Designing a minibinder against an HK97 gp10 family phage protein

The target is an HK97 gp10 family phage protein from unclassified Betaproteobacteria.

Target sequence: MINFEEKRAAAAAHIRRTVDEVLKVAQSARASAMVAGGSKPHVSISKQVSDLNDAYFRAMLSGIEFATRGHFDHGRESYGFTEWILRGRLVDVTVRAKQGDPG

Starting binder: MSLKELLEELAEADPKEAAEIFKRIEEYIKKAGSKEELEEIRRELEEARRENPRIRDFIDILFVNVAVLKKDFD

Modelled complex:
């Protein structure tokens, strides 16, 4: 039987690993990322995209679902951006995409 | 369909098709049954990354996917 201290350490390591994997996906997609929160981290990711159907942007969302074993909601439009929220068991993730045409 | 063929389709896809092809590649990777198969997949991704600069960024995300799955076999 795993003692209490080992169980706590394993859970914390799993959370940290999950955060690191999410951050690596965001980095690979060249998105900005910030981590906040205490026992349940929240990763906030932002990226400017010319098209919300951009395959690279969608691959980032899919990769985050893969890393967290979770699913984003449908997306919620606001003025000038769209926001997706994934509420995972270990980690929450919010992705905010600003739709703009820089060129 | 082989991983090589999927990666070639990804390299030639228009932006909308590429998202669907990327998901098919993720499903292919999920079917790996051992660490050894995932390492073969990683080597194929490395080769495709060298040969197809256009899909480098997609492949960098897939490297994370492979690393995630390898933990399942530890």
């Amino acid at each position: 039987m795993i003692n209490f201290e080992e169980k706590r350490a394993a859970a914390a390591a799993h959370i940290r690993r999950t955060v690191d994997e999410v951050l690596k996906v965001a980095q690979s997609a060249r998105a900005s990322a910030m981590v906040a929160g205490g026992s349940k981290p929240h990763v906030s990711i932002s990226k400017q995209v010319s098209d919300l159907n951009d395959a690279y942007f969608r691959a980032m969302l899919s990769g985050i679902e893969f890393a967290t074993r979770g699913h984003f909601d449908h997306g919620r439009e606001s003025y000038g951006f769209t926001e997706w929220i994934l509420r995972g068991r270990l980690v929450d993730v919010t992705v905010r995409a600003k739709q703009g045409d820089p060129g | 369909m082989s991983l090589k063929e999927l990666l070639e389709e990804l390299a030639e896809a228009d932006p909308k098709e590429a998202a669907e092809i990327f998901k098919r590649i993720e499903e292919y990777i999920k079917k790996a049954g051992s660490k050894e198969e995932l390492e073969e997949i990683r080597r194929e991704l490395e080769e495709a990354r060298r040969e197809n600069p256009r899909i480098r960024d997609f492949i960098d995300i897939l490297f994370v996917n492979v690393a995630v799955l390898k933990k399942d076999f530890d």

All structures and outcomes here come from a structure prediction model, and no binding was measured.

The first step makes I61A/V64N/D72N in the starting binder, our initial reference. Ile61 rests on the target's Tyr56 and Ala59, Val64 lies against its Lys24 and Val25, and Asp72 forms a salt bridge with its Arg69. The combination is expected to hurt badly. The model cannot place this variant reliably, perhaps because it gives up nonpolar surface and a charge pair at once.

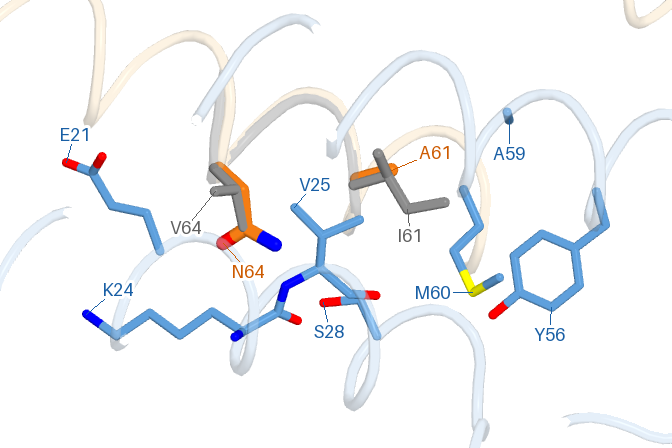
I61A and V64N laid onto the earlier pose near target Lys24, Val25, Tyr56 and Ala59, with old side chains gray, new ones orange and target residues blue. Here and below, any dashes link polar atoms that lie close in one sampled model; only those that persist from model to model count as bonds in the text.

Next comes D57P/F58L/L69Y. Asp57 pairs with the target's Arg30 and touches its Tyr56, Phe58 covers target Ala55, Tyr56 and Ala59, and Leu69 meets target Phe66. These substitutions are expected to hurt, and they leave the pose uncertain. Proline may disturb the helix, or leucine may cover less than the ring did.

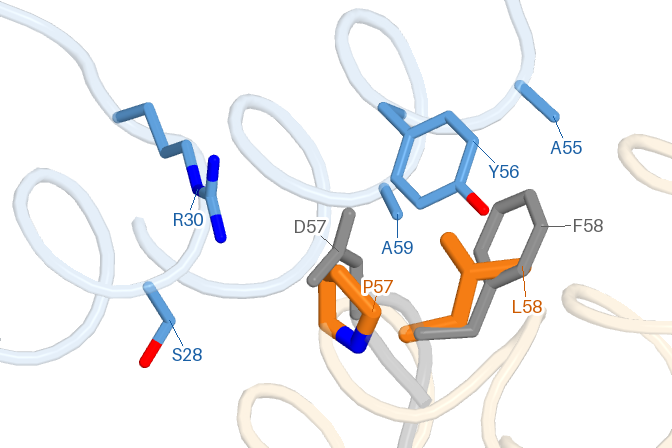
F58L and D57P beside target Arg30, Ala55, Tyr56 and Ala59.

E26Q alters a glutamate that hydrogen-bonds to the target's Ser62 and leans on its Phe66. It is expected to help greatly and becomes the reference. Gln26 bonds to the backbone of Ser62 while staying against Phe66, and the binder's Asn65 gains a bond to the backbone of target Gly63. An amide can donate hydrogen bonds where a carboxylate cannot, which may settle this particular design against the target helix.

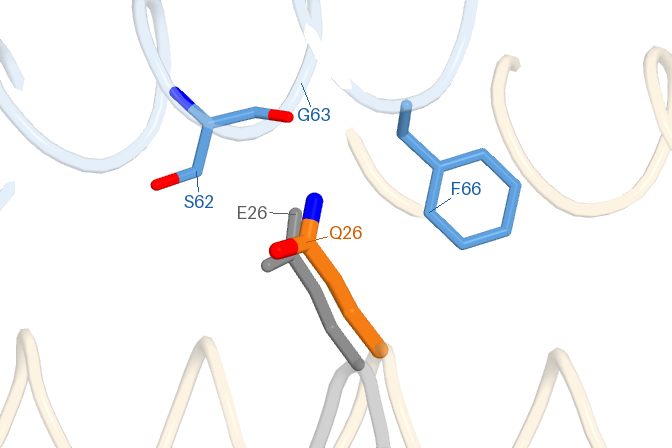
E26Q with target Ser62, Gly63 and Phe66.

K71R changes a lysine lying against the target's Arg17, a like charge. Little difference is expected, so the reference stands. Arg71 adds a salt bridge to target Glu21 but remains beside Arg17, and the repulsion may offset the gain.

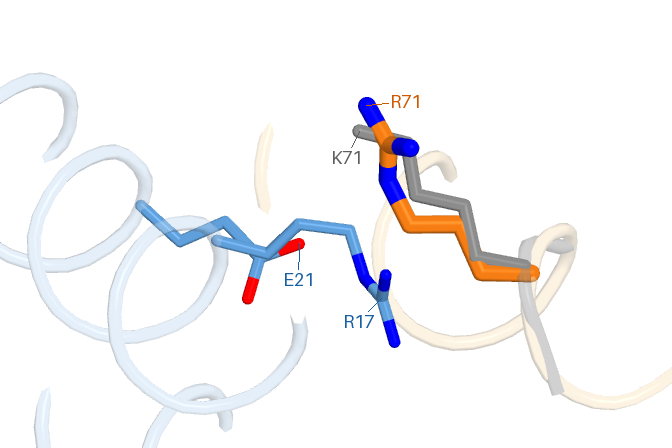
K71R near target Arg17 and Glu21.

In D57K/I61V/L69Y, the outgoing aspartate bridges to target Arg30, the isoleucine contacts target Val25, Tyr56 and Ala59, and the leucine touches target Phe66. The set is expected to hurt a great deal. Lys57 loses the salt bridge, and Val61 only grazes its neighbours, though Tyr69 reaches target Phe66 and Arg69. The binder's Val64 and Lys71 also lose contact with target Glu21 and Arg17, respectively. A looser fit around the shorter valine is a plausible cause, though it is not tested alone.

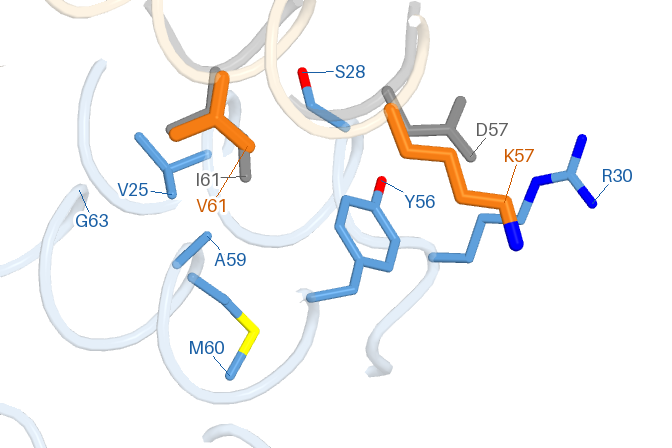
I61V and D57K among target Val25, Arg30, Tyr56 and Ala59.

D57L replaces just the aspartate that pairs with target Arg30 and touches Tyr56. The expected effect is negligible, and the substitution is not kept. Leu57 still meets Tyr56, which gains a backbone hydrogen bond with the binder's Arg54 and loses contact with its Ile61. The salt bridge appears dispensable.

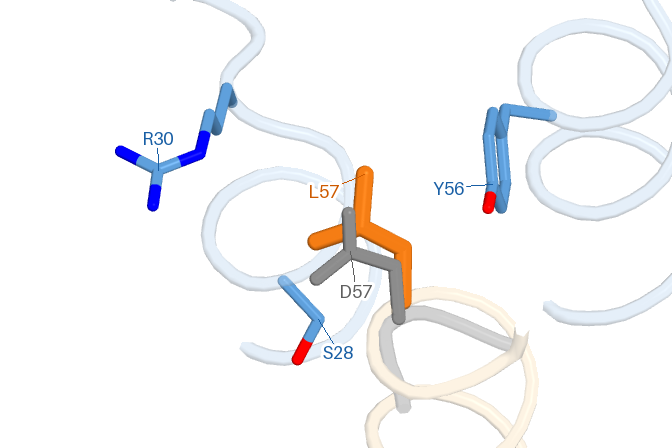
D57L beside target Arg30 and Tyr56.

The next step is I29K/V64P/D72E. Ile29 brushes target Phe66, Val64 sits against target Glu21, Lys24 and Val25, and Asp72 pairs with target Arg69. Together they are expected to hurt severely, with no dependable placement of the binder. Proline in mid-helix is the natural suspect, since it breaks the backbone hydrogen bonding.

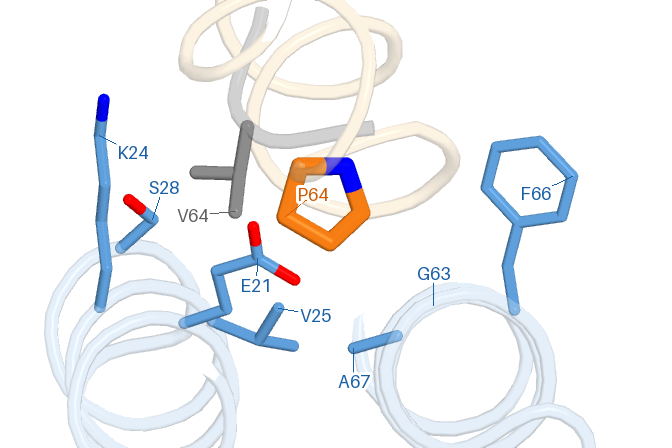
V64P facing target Glu21, Lys24 and Val25.

A19G/F22I/I29S changes the alanine on target Ala55, the phenylalanine on target Ala59 and Ser62, and the isoleucine at the edge of target Phe66. This is expected to hurt heavily, and no trustworthy complex emerges. Every substitution shrinks a nonpolar side chain on one helix, probably weakening both that helix and its contact surface.

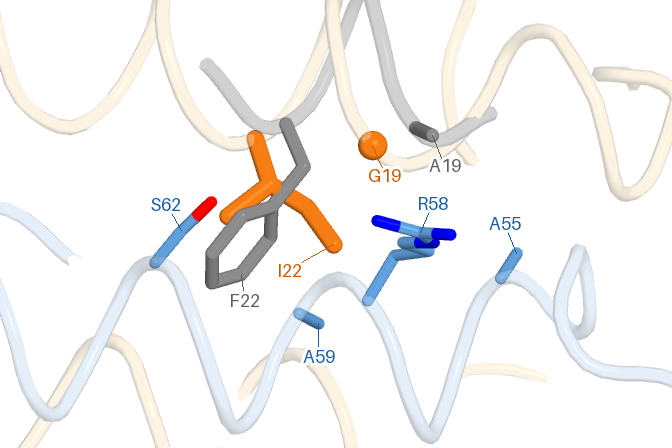
F22I and A19G opposite target Ala55, Ala59 and Ser62.

With F22N/K23F/N65G, the residues replaced are Phe22 on target Ala59 and Ser62, Lys23 just reaching Ser62, and Asn65, which bonds to target Gly63 and touches Phe66. Again the variant is expected to hurt badly, and its position is unresolved. Putting a small polar group where a ring covered Ala59 could explain this, but the effects cannot be separated.

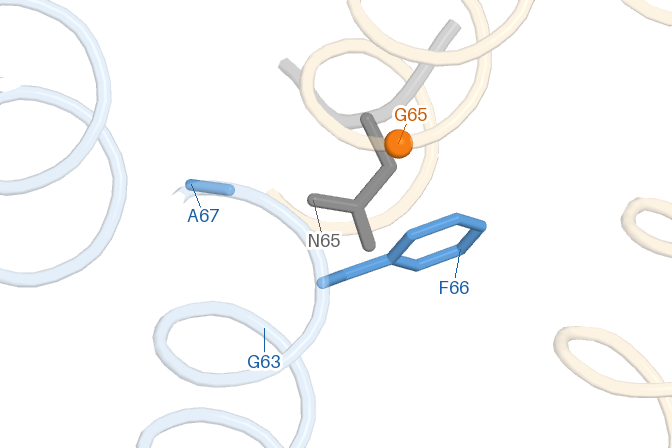
N65G near target Gly63, Phe66 and Ala67.

D14S/K31R/N65F combines two positions that make no steady target contact with the asparagine beside target Gly63 and Phe66. It too is expected to hurt greatly. There is no reliable pose to inspect, but a phenyl ring may be too large for position 65.

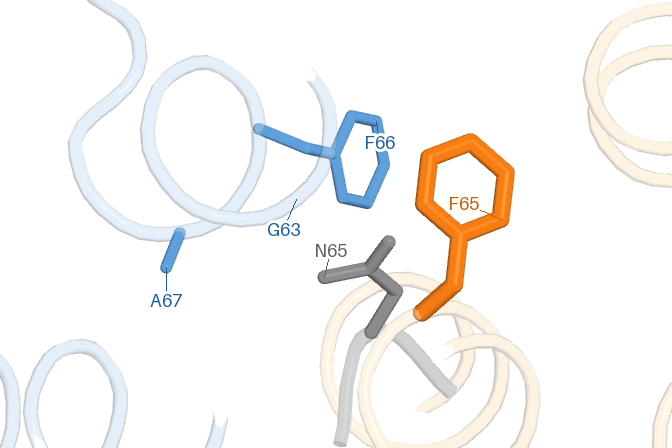
N65F with target Gly63, Phe66 and Ala67.

N65H changes that asparagine alone, with its bond to the target's Gly63 backbone and its contact with Phe66. The single substitution is expected to hurt considerably. His65 still touches Phe66 but loses the hydrogen bond. Since glycine has no side chain, the helices can approach closely here, and a ring may hold them apart.

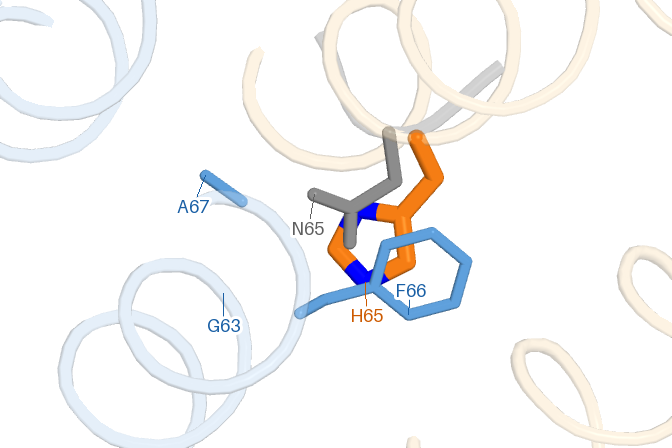
N65H beside target Gly63 and Phe66.

Q26M/F58H/I61L acts on the glutamine bonded to target Ser62, the phenylalanine over target Ala55, Tyr56 and Ala59, and the isoleucine on target Val25, Tyr56 and Ala59. The expectation is that it hurts sharply, and the model finds no convincing arrangement. A lost hydrogen-bonding group, a more polar ring and a different branching pattern could each contribute.

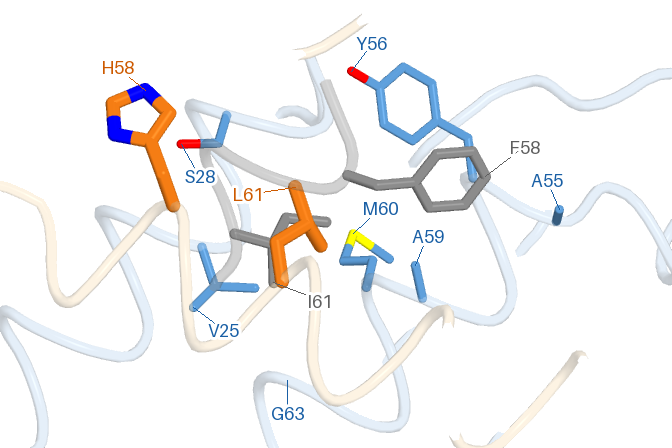
I61L and F58H near target Val25, Ala55, Tyr56 and Ala59.

In M1P/A19F/K30R, Met1 has no steady target contact, Ala19 touches only target Ala55, and Lys30 lies on target Phe66. This step is expected to help substantially, and all three substitutions enter the reference. Phe19 spreads across the target's Ala55, Arg58, Ala59 and Ser62, while the binder's Arg30 stays on Phe66 and Pro1 remains out of contact. Small target side chains leave room for a ring, so Phe19 is the likeliest contributor, although it is not isolated.

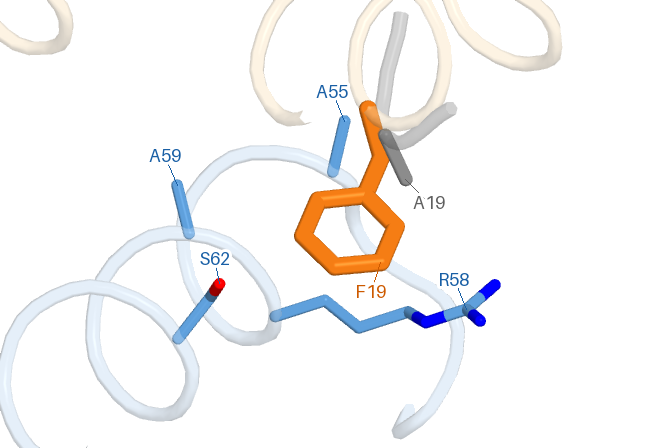
A19F against target Ala55, Arg58, Ala59 and Ser62.

K23R swaps a lysine that only skims target Ser62. It is expected to change little and is set aside. Arginine makes the same glancing contact, as one might expect at the rim of an interface.

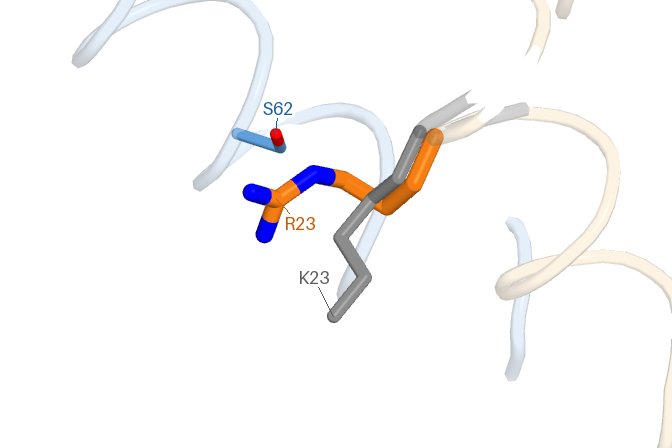
K23R next to target Ser62.

D57G/N65A/L69R replaces the aspartate paired with target Arg30, the asparagine bonded to target Gly63, and the leucine on target Phe66. The trio is expected to help and is carried forward. Gly57 makes only slight contact with target Ser28 and Tyr56. The binder's Ala65 and Arg69 both rest on Phe66, and its Val68 gains contact with that ring. Neither the salt bridge nor the Gly63 bond is evidently essential. A small residue at 65 may permit a closer fit, consistent with the histidine result, though the credit cannot be divided.

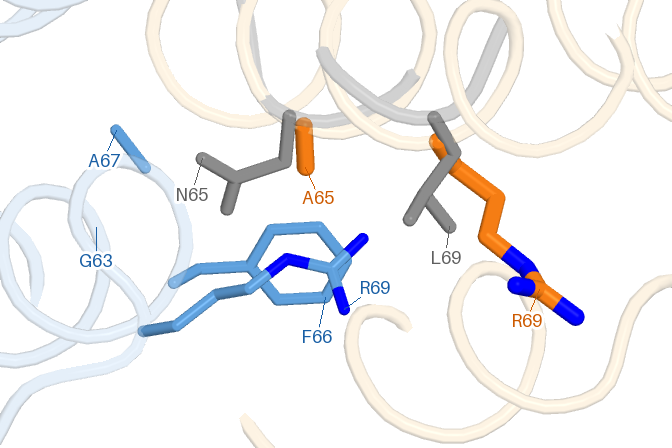
N65A and L69R around target Gly63, Phe66, Ala67 and Arg69.

F19A/A65K/K71E changes the ring spanning target Ala55 to Ser62, the alanine on target Phe66, and the lysine beside target Arg17. It is expected to hurt markedly. Ala19 retains only Ala55. Lys65 touches Phe66 and bonds to target Ser62, while the binder's Gln26 loses its Ser62 backbone bond and both Gln26 and binder Arg30 leave Phe66. Glu71 pairs with Arg17 but sits near target Glu21. New contacts from binder Ile61 to target Tyr56 and from the binder's Val68 backbone to target Arg69 do not compensate. Losing the ring and crowding position 65 are both plausible causes.

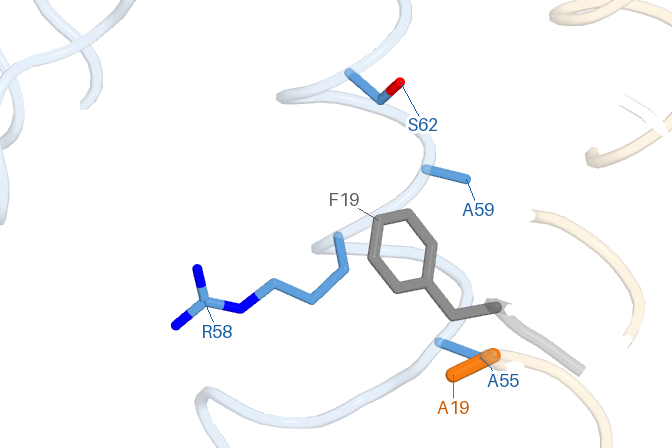
F19A opposite target Ala55, Arg58, Ala59 and Ser62.

Q26E restores glutamate where glutamine bonds to both the backbone and side chain of target Ser62 and touches Phe66. No appreciable change is expected, so Gln26 stays. Glu26 loses the backbone bond but keeps the other bond and the Phe66 contact. The amide's earlier advantage thus depends on context, perhaps because the interface now has more support elsewhere.

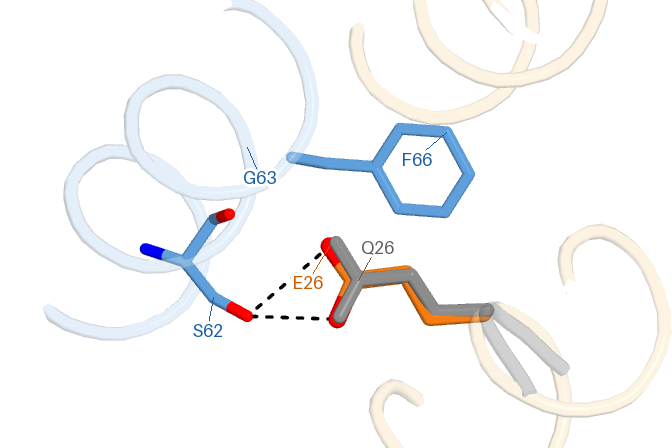
Q26E with target Ser62, Gly63 and Phe66.

D60N modifies an aspartate in faint contact with target Ser28. The expected result is neutral, and the reference is unchanged. Asn60 is equally peripheral, so its charge seems unimportant. Elsewhere, the binder's Arg56 comes near the like-charged target Arg30.

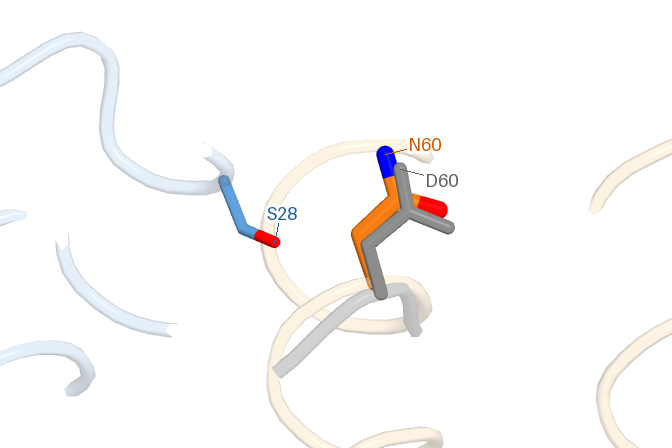
D60N near target Ser28.

D60E/A65G/K71E involves that same aspartate near target Ser28, the alanine on target Phe66, and the lysine against target Arg17. It is expected neither to help nor to hurt, and is not adopted. Glu60 stays marginal, and Gly65 draws back from Phe66 as the binder's Ile29 gains contact with it. Glu71 bridges to Arg17 but approaches target Glu21, apparently trading one repulsion for another. The tolerance of Gly65 and Glu71 here suggests that their companion substitutions drove the earlier losses.

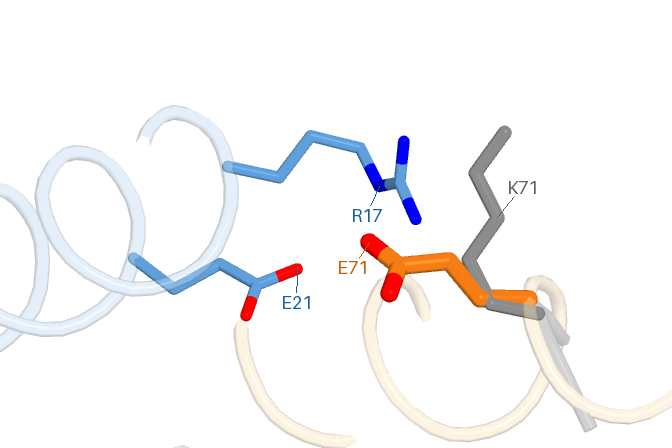
K71E between target Arg17 and Glu21.

The best design overall carries M1P/A19F/E26Q/K30R/D57G/N65A/L69R. It is predicted to be far better than the start, with a confidently modelled interface.

Final binder: PSLKELLEELAEADPKEAFEIFKRIQEYIRKAGSKEELEEIRRELEEARRENPRIRGFIDILFVAVAVRKKDFD

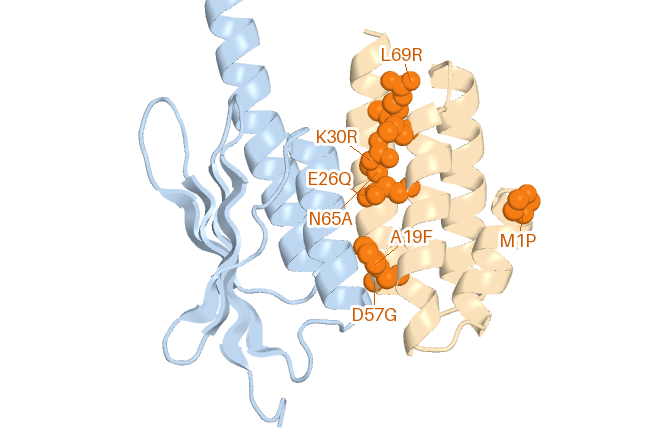
The whole final complex, with the target pale blue, the binder pale orange and side chains that differ from the start as orange spheres.

The predictions favor a binder that covers the target helix from Ala55 to Ala67 with closely fitting side chains. Aromatic rings at binder positions 19, 22 and 58 cover the patch around target Ala55 and Ala59, while branched nonpolar residues at 61, 64 and 68 extend the contact to target Glu21, Lys24, Val25 and Ala67. Most of this evidence comes from combined substitutions. Target Phe66 is surrounded by binder residues 26, 30, 65, 68 and 69, with long side chains such as arginine suiting 30 and 69. Position 26 favors a hydrogen-bonding partner for target Ser62, with glutamine the safer choice, and position 65 favors something small, such as alanine.

Charge appears to matter less at binder positions 57, 60 and 71. The binder's Asp72 keeps its salt bridge to target Arg69, but its value is never tested alone. The predictions argue against bulky residues at 65, prolines within the contacting helices, and smaller or more polar replacements in the central nonpolar patch.